Interviewer: How does a binder grip a patch made mostly of loops, where oily side chains lie beside acidic ones? That is the problem posed by this site on the RlpA-like protein double-psi beta-barrel domain-containing protein of Sphaerobolus stellatus.

The target sequence is MFIPTSVKKFSCVLLSVVYILLESVHSSPVASGEDRTLRRTNSVQKRERATWFVTGIGACGNFNVNSDFIIALSIPQYANGANCGKGVTITYNGVTAHATVADECPGCPEGAIDLTEGLFTFLAGSLSVGVIDVEWSFDE

The starting nanobody is QVQLVESGGGLVQAGGSLRLSCAASGFTSPIKQMAWYRQAPGKEREWVAAILFRNGTIKYADSVKGRFTISRDNAKNTVYLQMNSLKPEDTAVYYCYVVSDGRYWGQGTQVTVSA

Co-folded model of the target and the binder:
């Protein structure tokens, strides 16, 4: 669950009113074929912003605590709940974590994710970091 | 412009009651959730109660079940938290929270429960 207001975004709001994401994406230039086969090479190759939020009841309808490893997805990737409960793999600076989709982040641009406090701390070492650039993908 | 205006906080003796209100205005997208969170000194902000608008589901944190009631006035986009049988451990800043086209927080209202 991404909290777009001052508490969670207290760290992220200092960074985030302007979404200037430097996308470092490795994508095939031959994606010009634009069929779905071009997307199967890798699940996620570009770096995406990951922020953190205070959990509670997420859009998927379940209660989560801040130590759970769950994420909130942007509106398009939340897909009206279609991705609720799916696993994801997140990598930051060689540290890998597995998490579950549990919420929608209405303020996230497509590709960005919002992490529980415990998950963010596991990856980044401290909530005070505020925002990190991660690679992430759905499991399978 | 989106605004969340909280009211109803204050000082009360243990065993007493308070009713918090949060008036939400300026939303141009449908509200998806309204909730209350609280933060006690030295503790993390924690969820208290929520109404999920998609199906009207109401949920409470275990620590407040049976004592607190969340409700809303659909005509006014206002959410209430009736807090009964208050305990000193309920002392916190209470924040209104709304999900719509983003996540929005109120400025908080102080609730202090004296022994």
């Amino acid at each position: 669950m991404f909290i777009p207001t001052s508490v969670k975004k207290f760290s992220c709001v200092l960074l985030s009113v302007v979404y200037i994401l430097l996308e470092s994406v490795h994508s095939s230039p031959v994606a010009s074929g634009e069929d779905r086969t071009l997307r199967r090479t890798n699940s996620v190759q570009k770096r995406e912003r990951a922020t953190w939020f205070v959990t509670g009841i997420g859009a998927c309808g379940n209660f989560n605590v801040n130590s759970d490893f769950i994420i909130a997805l942007s509106i398009p990737q939340y897909a009206n709940g279609a991705n609720c409960g799916k696993g994801v793999t997140i990598t930051y600076n060689g540290v890998t974590a597995h998490a579950t989709v549990a919420d929608e982040c209405p303020g996230c641009p497509e590709g960005a994710i919002d992490l529980t406090e415990g998950l963010f701390t596991f990856l980044a070492g401290s909530l005070s970091v505020g925002v990190i650039d991660v690679e992430w993908s759905f499991d399978e | 412009q989106v605004q969340l205006v909280e009211s109803g906080g204050g000082l009360v003796q243990a065993g007493g009651s308070l009713r918090l209100s949060c008036a939400a205005s300026g939303f141009t997208s449908p509200i998806k959730q309204m909730a209350w969170y609280r933060q006690a000194p030295g503790k993390e902000r924690e969820w208290v109660a929520a109404i999920l608008f998609r199906n009207g589901t109401i949920k409470y944190a275990d620590s407040v079940k049976g004592r607190f009631t969340i409700s809303r006035d659909n005509a006014k986009n206002t959410v209430y938290l009736q807090m009964n049988s208050l305990k000193p451990e309920d002392t916190a800043v209470y924040y209104c929270y709304v999900v719509s086209d983003g996540r929005y927080w109120g400025q908080g209202t102080q609730v202090t429960v004296s022994a």

Designer: It has to cover the oily surface without burying charges that have no partner. All structures and binding effects here come from modelling, and none is an experimental result. Numbering runs sequentially along each chain, without an antibody scheme.

At the start, the binder's framework residue Y37 meets target V54, and its W47 lies against target G56, I57 and F63. Binder K32 forms a salt bridge with target E104, and binder R103 pairs with target D103 and D114.

Interviewer: What does Q33R, in the binder's CDR1, do?

Designer: Predicted binding is much stronger. Glutamine hydrogen-bonds to the backbone of target I57. Arginine keeps that bond, rests against target G58 and adds a salt bridge to target D103, so its reach and charge probably explain the gain. The pose shifts, and binder R45 loses contact with target V54. This becomes the best design so far, and later mutants build on it.

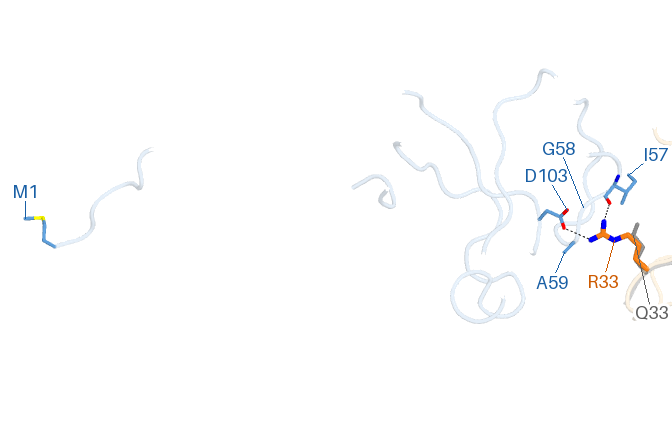
Q33R near target I57, G58 and D103, with the old side chain gray, the new one orange and target residues blue. Dashes in these pictures mark polar contacts in a single prediction; the text counts only contacts that most of the models share.

Interviewer: And R103K, in CDR3?

Designer: It brings a large predicted loss. Binder R103 lies against target F53, pairs with D103 and D114, and hydrogen-bonds to the E104 backbone. With lysine, no reliable pose emerges. The charge survives, but a single amino group probably cannot serve as many partners as arginine's broad guanidinium.

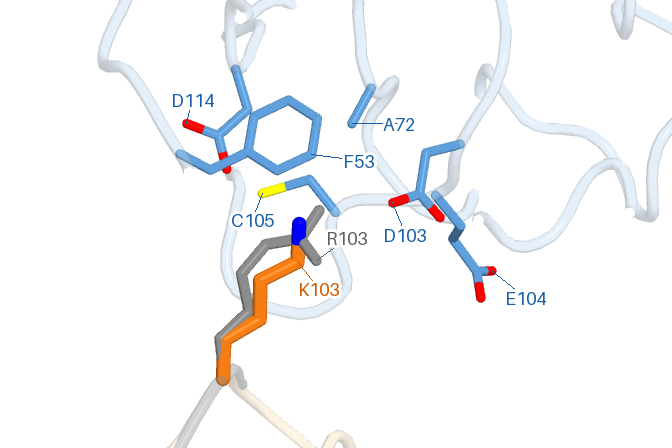
R103K laid onto the earlier pose, near target F53, D103, E104 and D114.

Interviewer: What about L52I, in CDR2?

Designer: Predicted binding is weaker. Leucine touches target I57, while isoleucine makes no lasting contact, and binder R33 also loses its bond to the I57 backbone. Branching closer to the main chain may spoil the local fit.

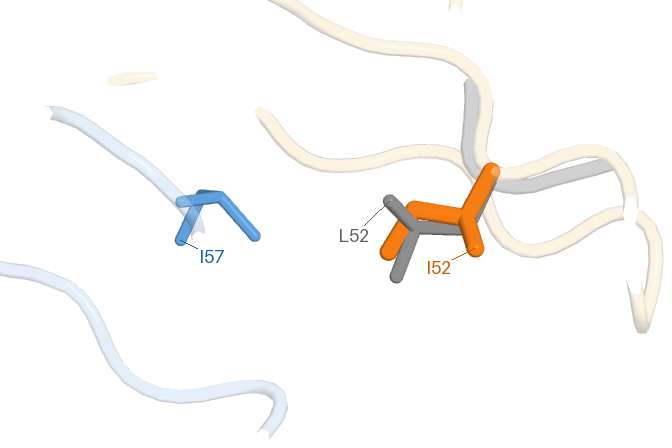
L52I beside target I57.

Interviewer: How does R33L fare?

Designer: It is predicted to destabilize the complex severely. Leucine can supply neither the hydrogen bond to target I57 nor the salt bridge to D103, which may be why its docking is uncertain.

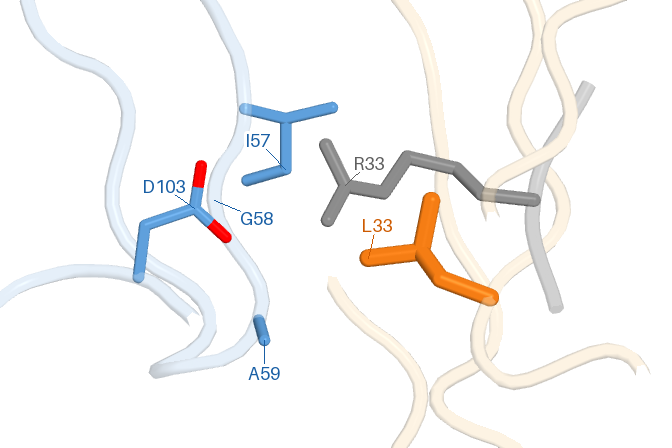
R33L near target I57, G58 and D103.

Interviewer: What happens with S100N, in CDR3?

Designer: The predicted loss is large. Serine only grazes target P106, yet the asparagine mutant has no dependable pose. So faint a contact does not explain the result.

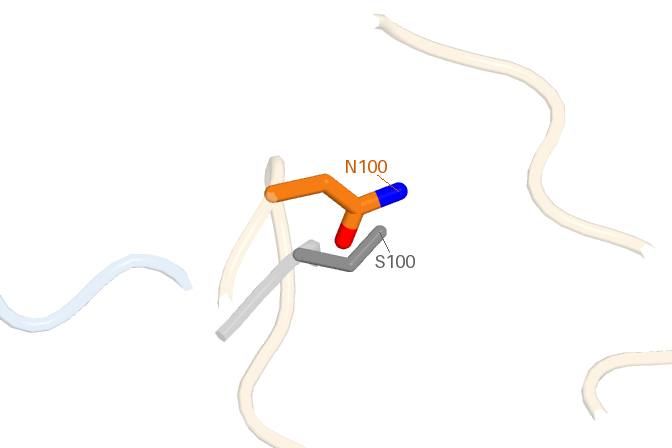
S100N, with no target residue close enough to draw.

Interviewer: And S100R?

Designer: Predicted binding is far weaker. Arginine brushes target P106 just as serine does. Binder K32 gains contact with P106, while binder E44 loses a hydrogen bond that it makes to target N66 in the best design so far. These small shifts hardly account for the drop.

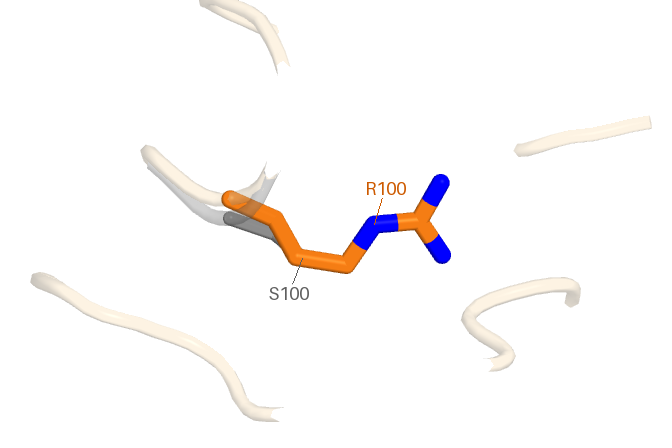
S100R, with no target residue within drawing range.

Interviewer: What does S100P do there?

Designer: It gives a large predicted loss, with no trustworthy pose. Proline restricts the backbone and removes serine's hydroxyl. Since three very different replacements lose, serine may help shape CDR3, though that is an inference.

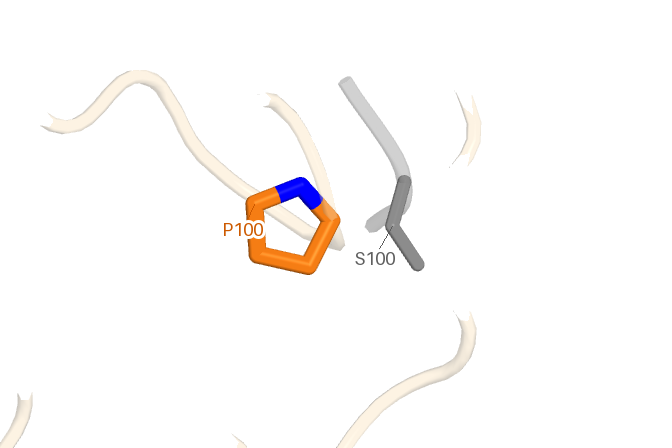
S100P, with no target residue near enough to show.

Interviewer: How about R103N?

Designer: Predicted binding is much weaker, and the placement is unresolved. Asparagine can hydrogen-bond, but it is neutral and probably too short to span target D103 and D114 as arginine does.

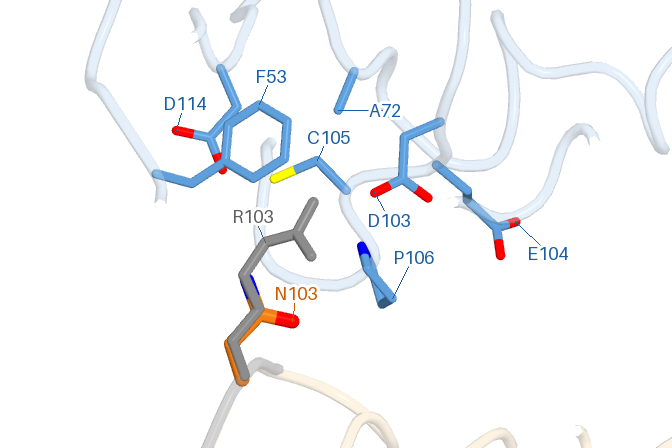
R103N laid onto the earlier pose, near target F53, D103 and D114.

Interviewer: What comes of G102Q, also in CDR3?

Designer: It is predicted to destabilize the complex. Glycine and glutamine both skim target P106 and G107, so the added side chain gains nothing evident. Meanwhile, binder framework residue W105 loses its contact with target V54.

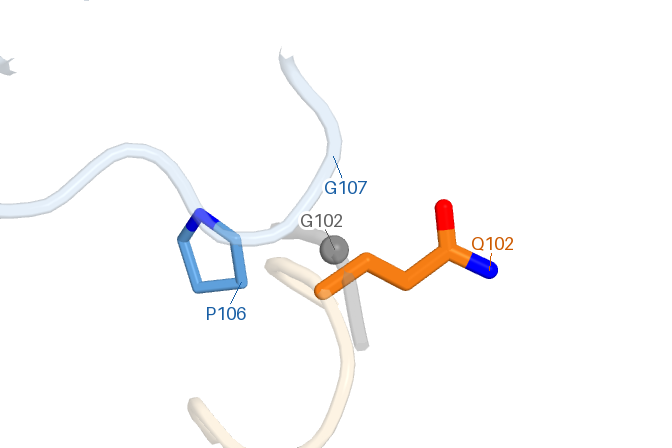
G102Q beside target P106 and G107.

Interviewer: And R103M?

Designer: That is a large predicted loss, leaving the pose in doubt. Methionine is long and could in principle lie against target F53, but it offers no charge to the two aspartates that arginine engages.

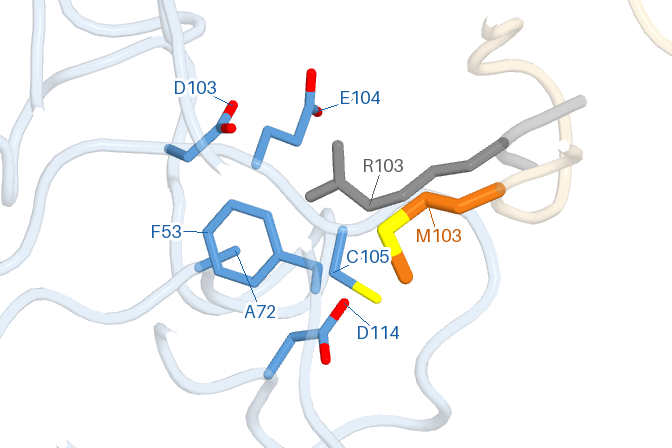
R103M near target F53, D103 and D114.

Interviewer: What does R33H give?

Designer: Much weaker predicted binding, without a settled pose. Histidine is shorter than arginine and mostly uncharged at neutral pH, so it is unlikely to link the target's I57 backbone with D103.

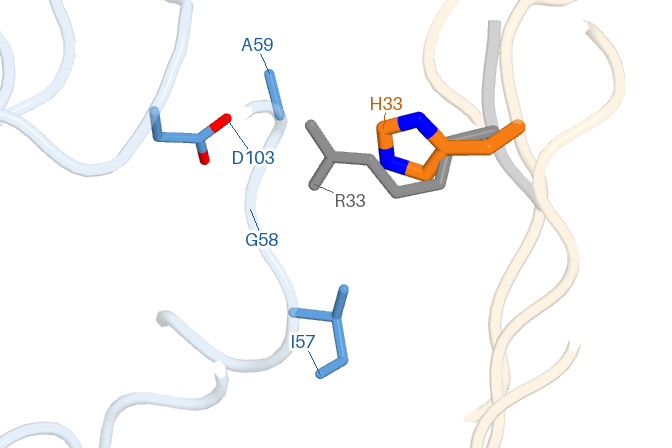
R33H laid onto the earlier pose, near target I57, G58 and D103.

Interviewer: How does D101F, in CDR3, turn out?

Designer: It is predicted to destabilize the complex greatly. Aspartate makes only glancing contact with target P106 and G107, and the phenylalanine mutant cannot be placed reliably. A bulky ring might disturb the loop, but the contacts leave the cause open.

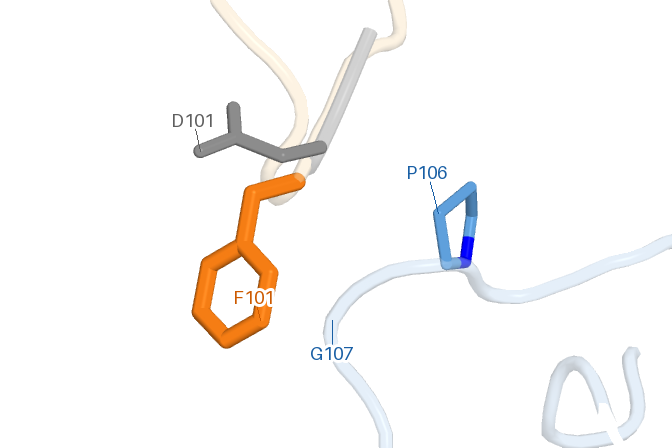
D101F beside target P106 and G107.

Interviewer: And R33P?

Designer: Predicted binding is far weaker, with no clear docking. Proline has no donor for the target's I57 backbone and no charge for D103, and it may also bend CDR1.

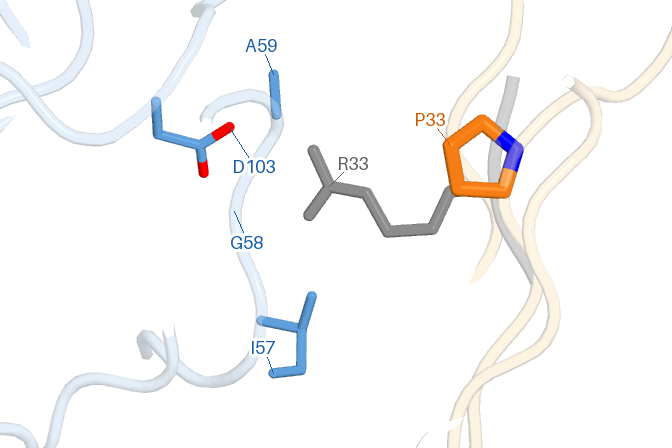
R33P laid onto the earlier pose, near target I57, G58 and D103.

Interviewer: What about R103E?

Designer: The predicted loss is large, and the pose is uncertain. Glutamate would put a negative charge where arginine pairs with target D103 and D114, presumably turning attraction into repulsion.

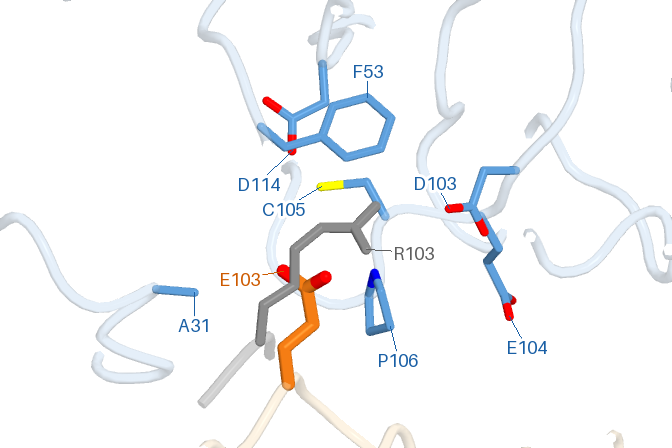
R103E near target D103, E104 and D114.

Interviewer: What is the effect of G102S?

Designer: A predicted loss. Serine keeps glycine's light touch on target P106 and G107, but the bond from binder E44 to target N66 disappears. Since glutamine also loses here, the loop may need glycine's backbone freedom.

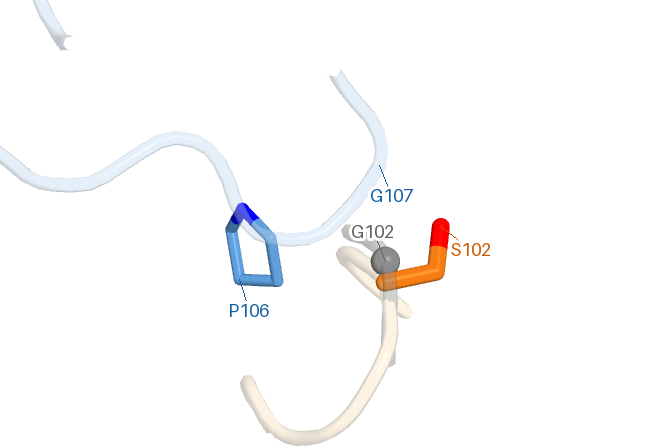
G102S beside target P106 and G107.

Interviewer: How does K32Y, in CDR1, compare?

Designer: It is predicted to stabilize the complex. Lysine's salt bridge to target E104 gives way to tyrosine resting against target P106, and aromatic rings often suit proline's surface. Binder R54, in CDR2, now pairs with E104, so that acid keeps a partner. The combination probably explains the gain, which comes despite losing the bond from binder E44 to target N66. This is now the best design so far, carrying Q33R+K32Y.

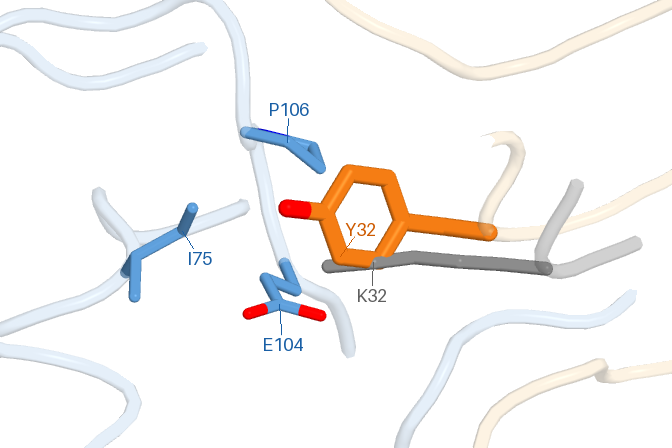
K32Y near target I75, E104 and P106.

Interviewer: On that background, what does R103S do?

Designer: Predicted binding is much weaker, and no convincing pose remains. Arginine still contacts target F53, D103 and D114 in this background, and small, neutral serine probably cannot replace any of that.

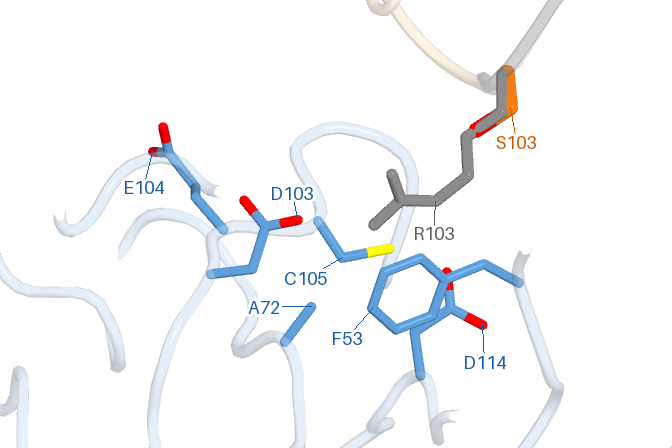
R103S laid onto the earlier pose, near target F53, D103 and D114.

Interviewer: And R54Y?

Designer: It produces a large predicted loss, with an unreliable pose. Tyrosine cannot form the salt bridge that binder R54 makes with target E104. With lysine already gone from binder position 32, that acid is probably left without a positive partner.

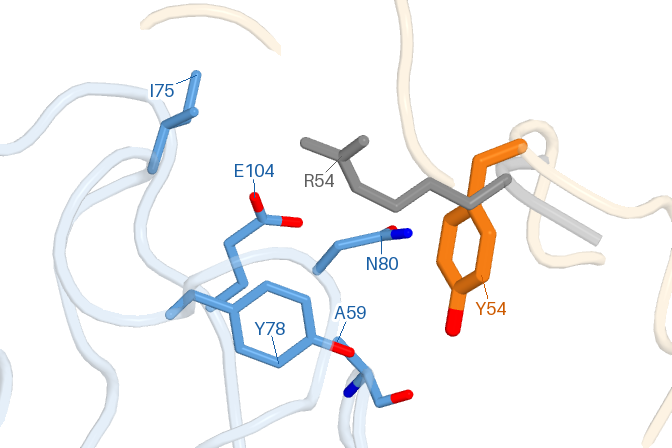
R54Y laid onto the earlier pose, near target I75, Y78, N80 and E104.

Interviewer: Which design comes out best overall?

Designer: Q33R+K32Y, which has a confidently modelled interface and much stronger predicted binding than the start.

Its sequence is QVQLVESGGGLVQAGGSLRLSCAASGFTSPIYRMAWYRQAPGKEREWVAAILFRNGTIKYADSVKGRFTISRDNAKNTVYLQMNSLKPEDTAVYYCYVVSDGRYWGQGTQVTVSA

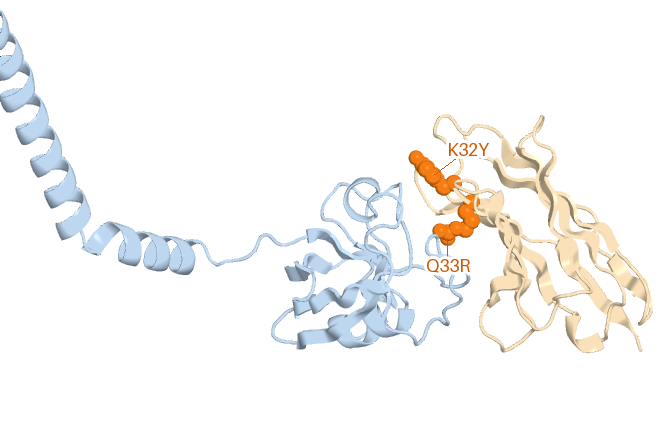
The whole final complex, with the target pale blue, the binder pale orange and side chains that differ from the start as orange spheres.

Interviewer: So what does this target want from a binder?

Designer: The predictions favor arginines facing its acids. Binder R33 joins the target's I57 backbone to D103, binder R103 spans target D103 and D114, and binder R54 pairs with target E104. Every replacement tried for these arginines gives a large predicted loss, even lysine at 103, so charge alone seems insufficient there.

Around them, the predictions favor aromatic and nonpolar cover, with binder Y32 and V99 on target P106, binder Y37 and W105 on target V54, and binder W47 over target G56, I57 and F63. Of these positions, only 32 is probed by a change.

They also favor leucine over isoleucine at binder position 52, and keeping S100, D101 and G102 in CDR3. Those three scarcely meet the target, yet every change tried there weakens predicted binding. Avoid giving up the arginines, and avoid assuming that a loop residue with little contact is free to change.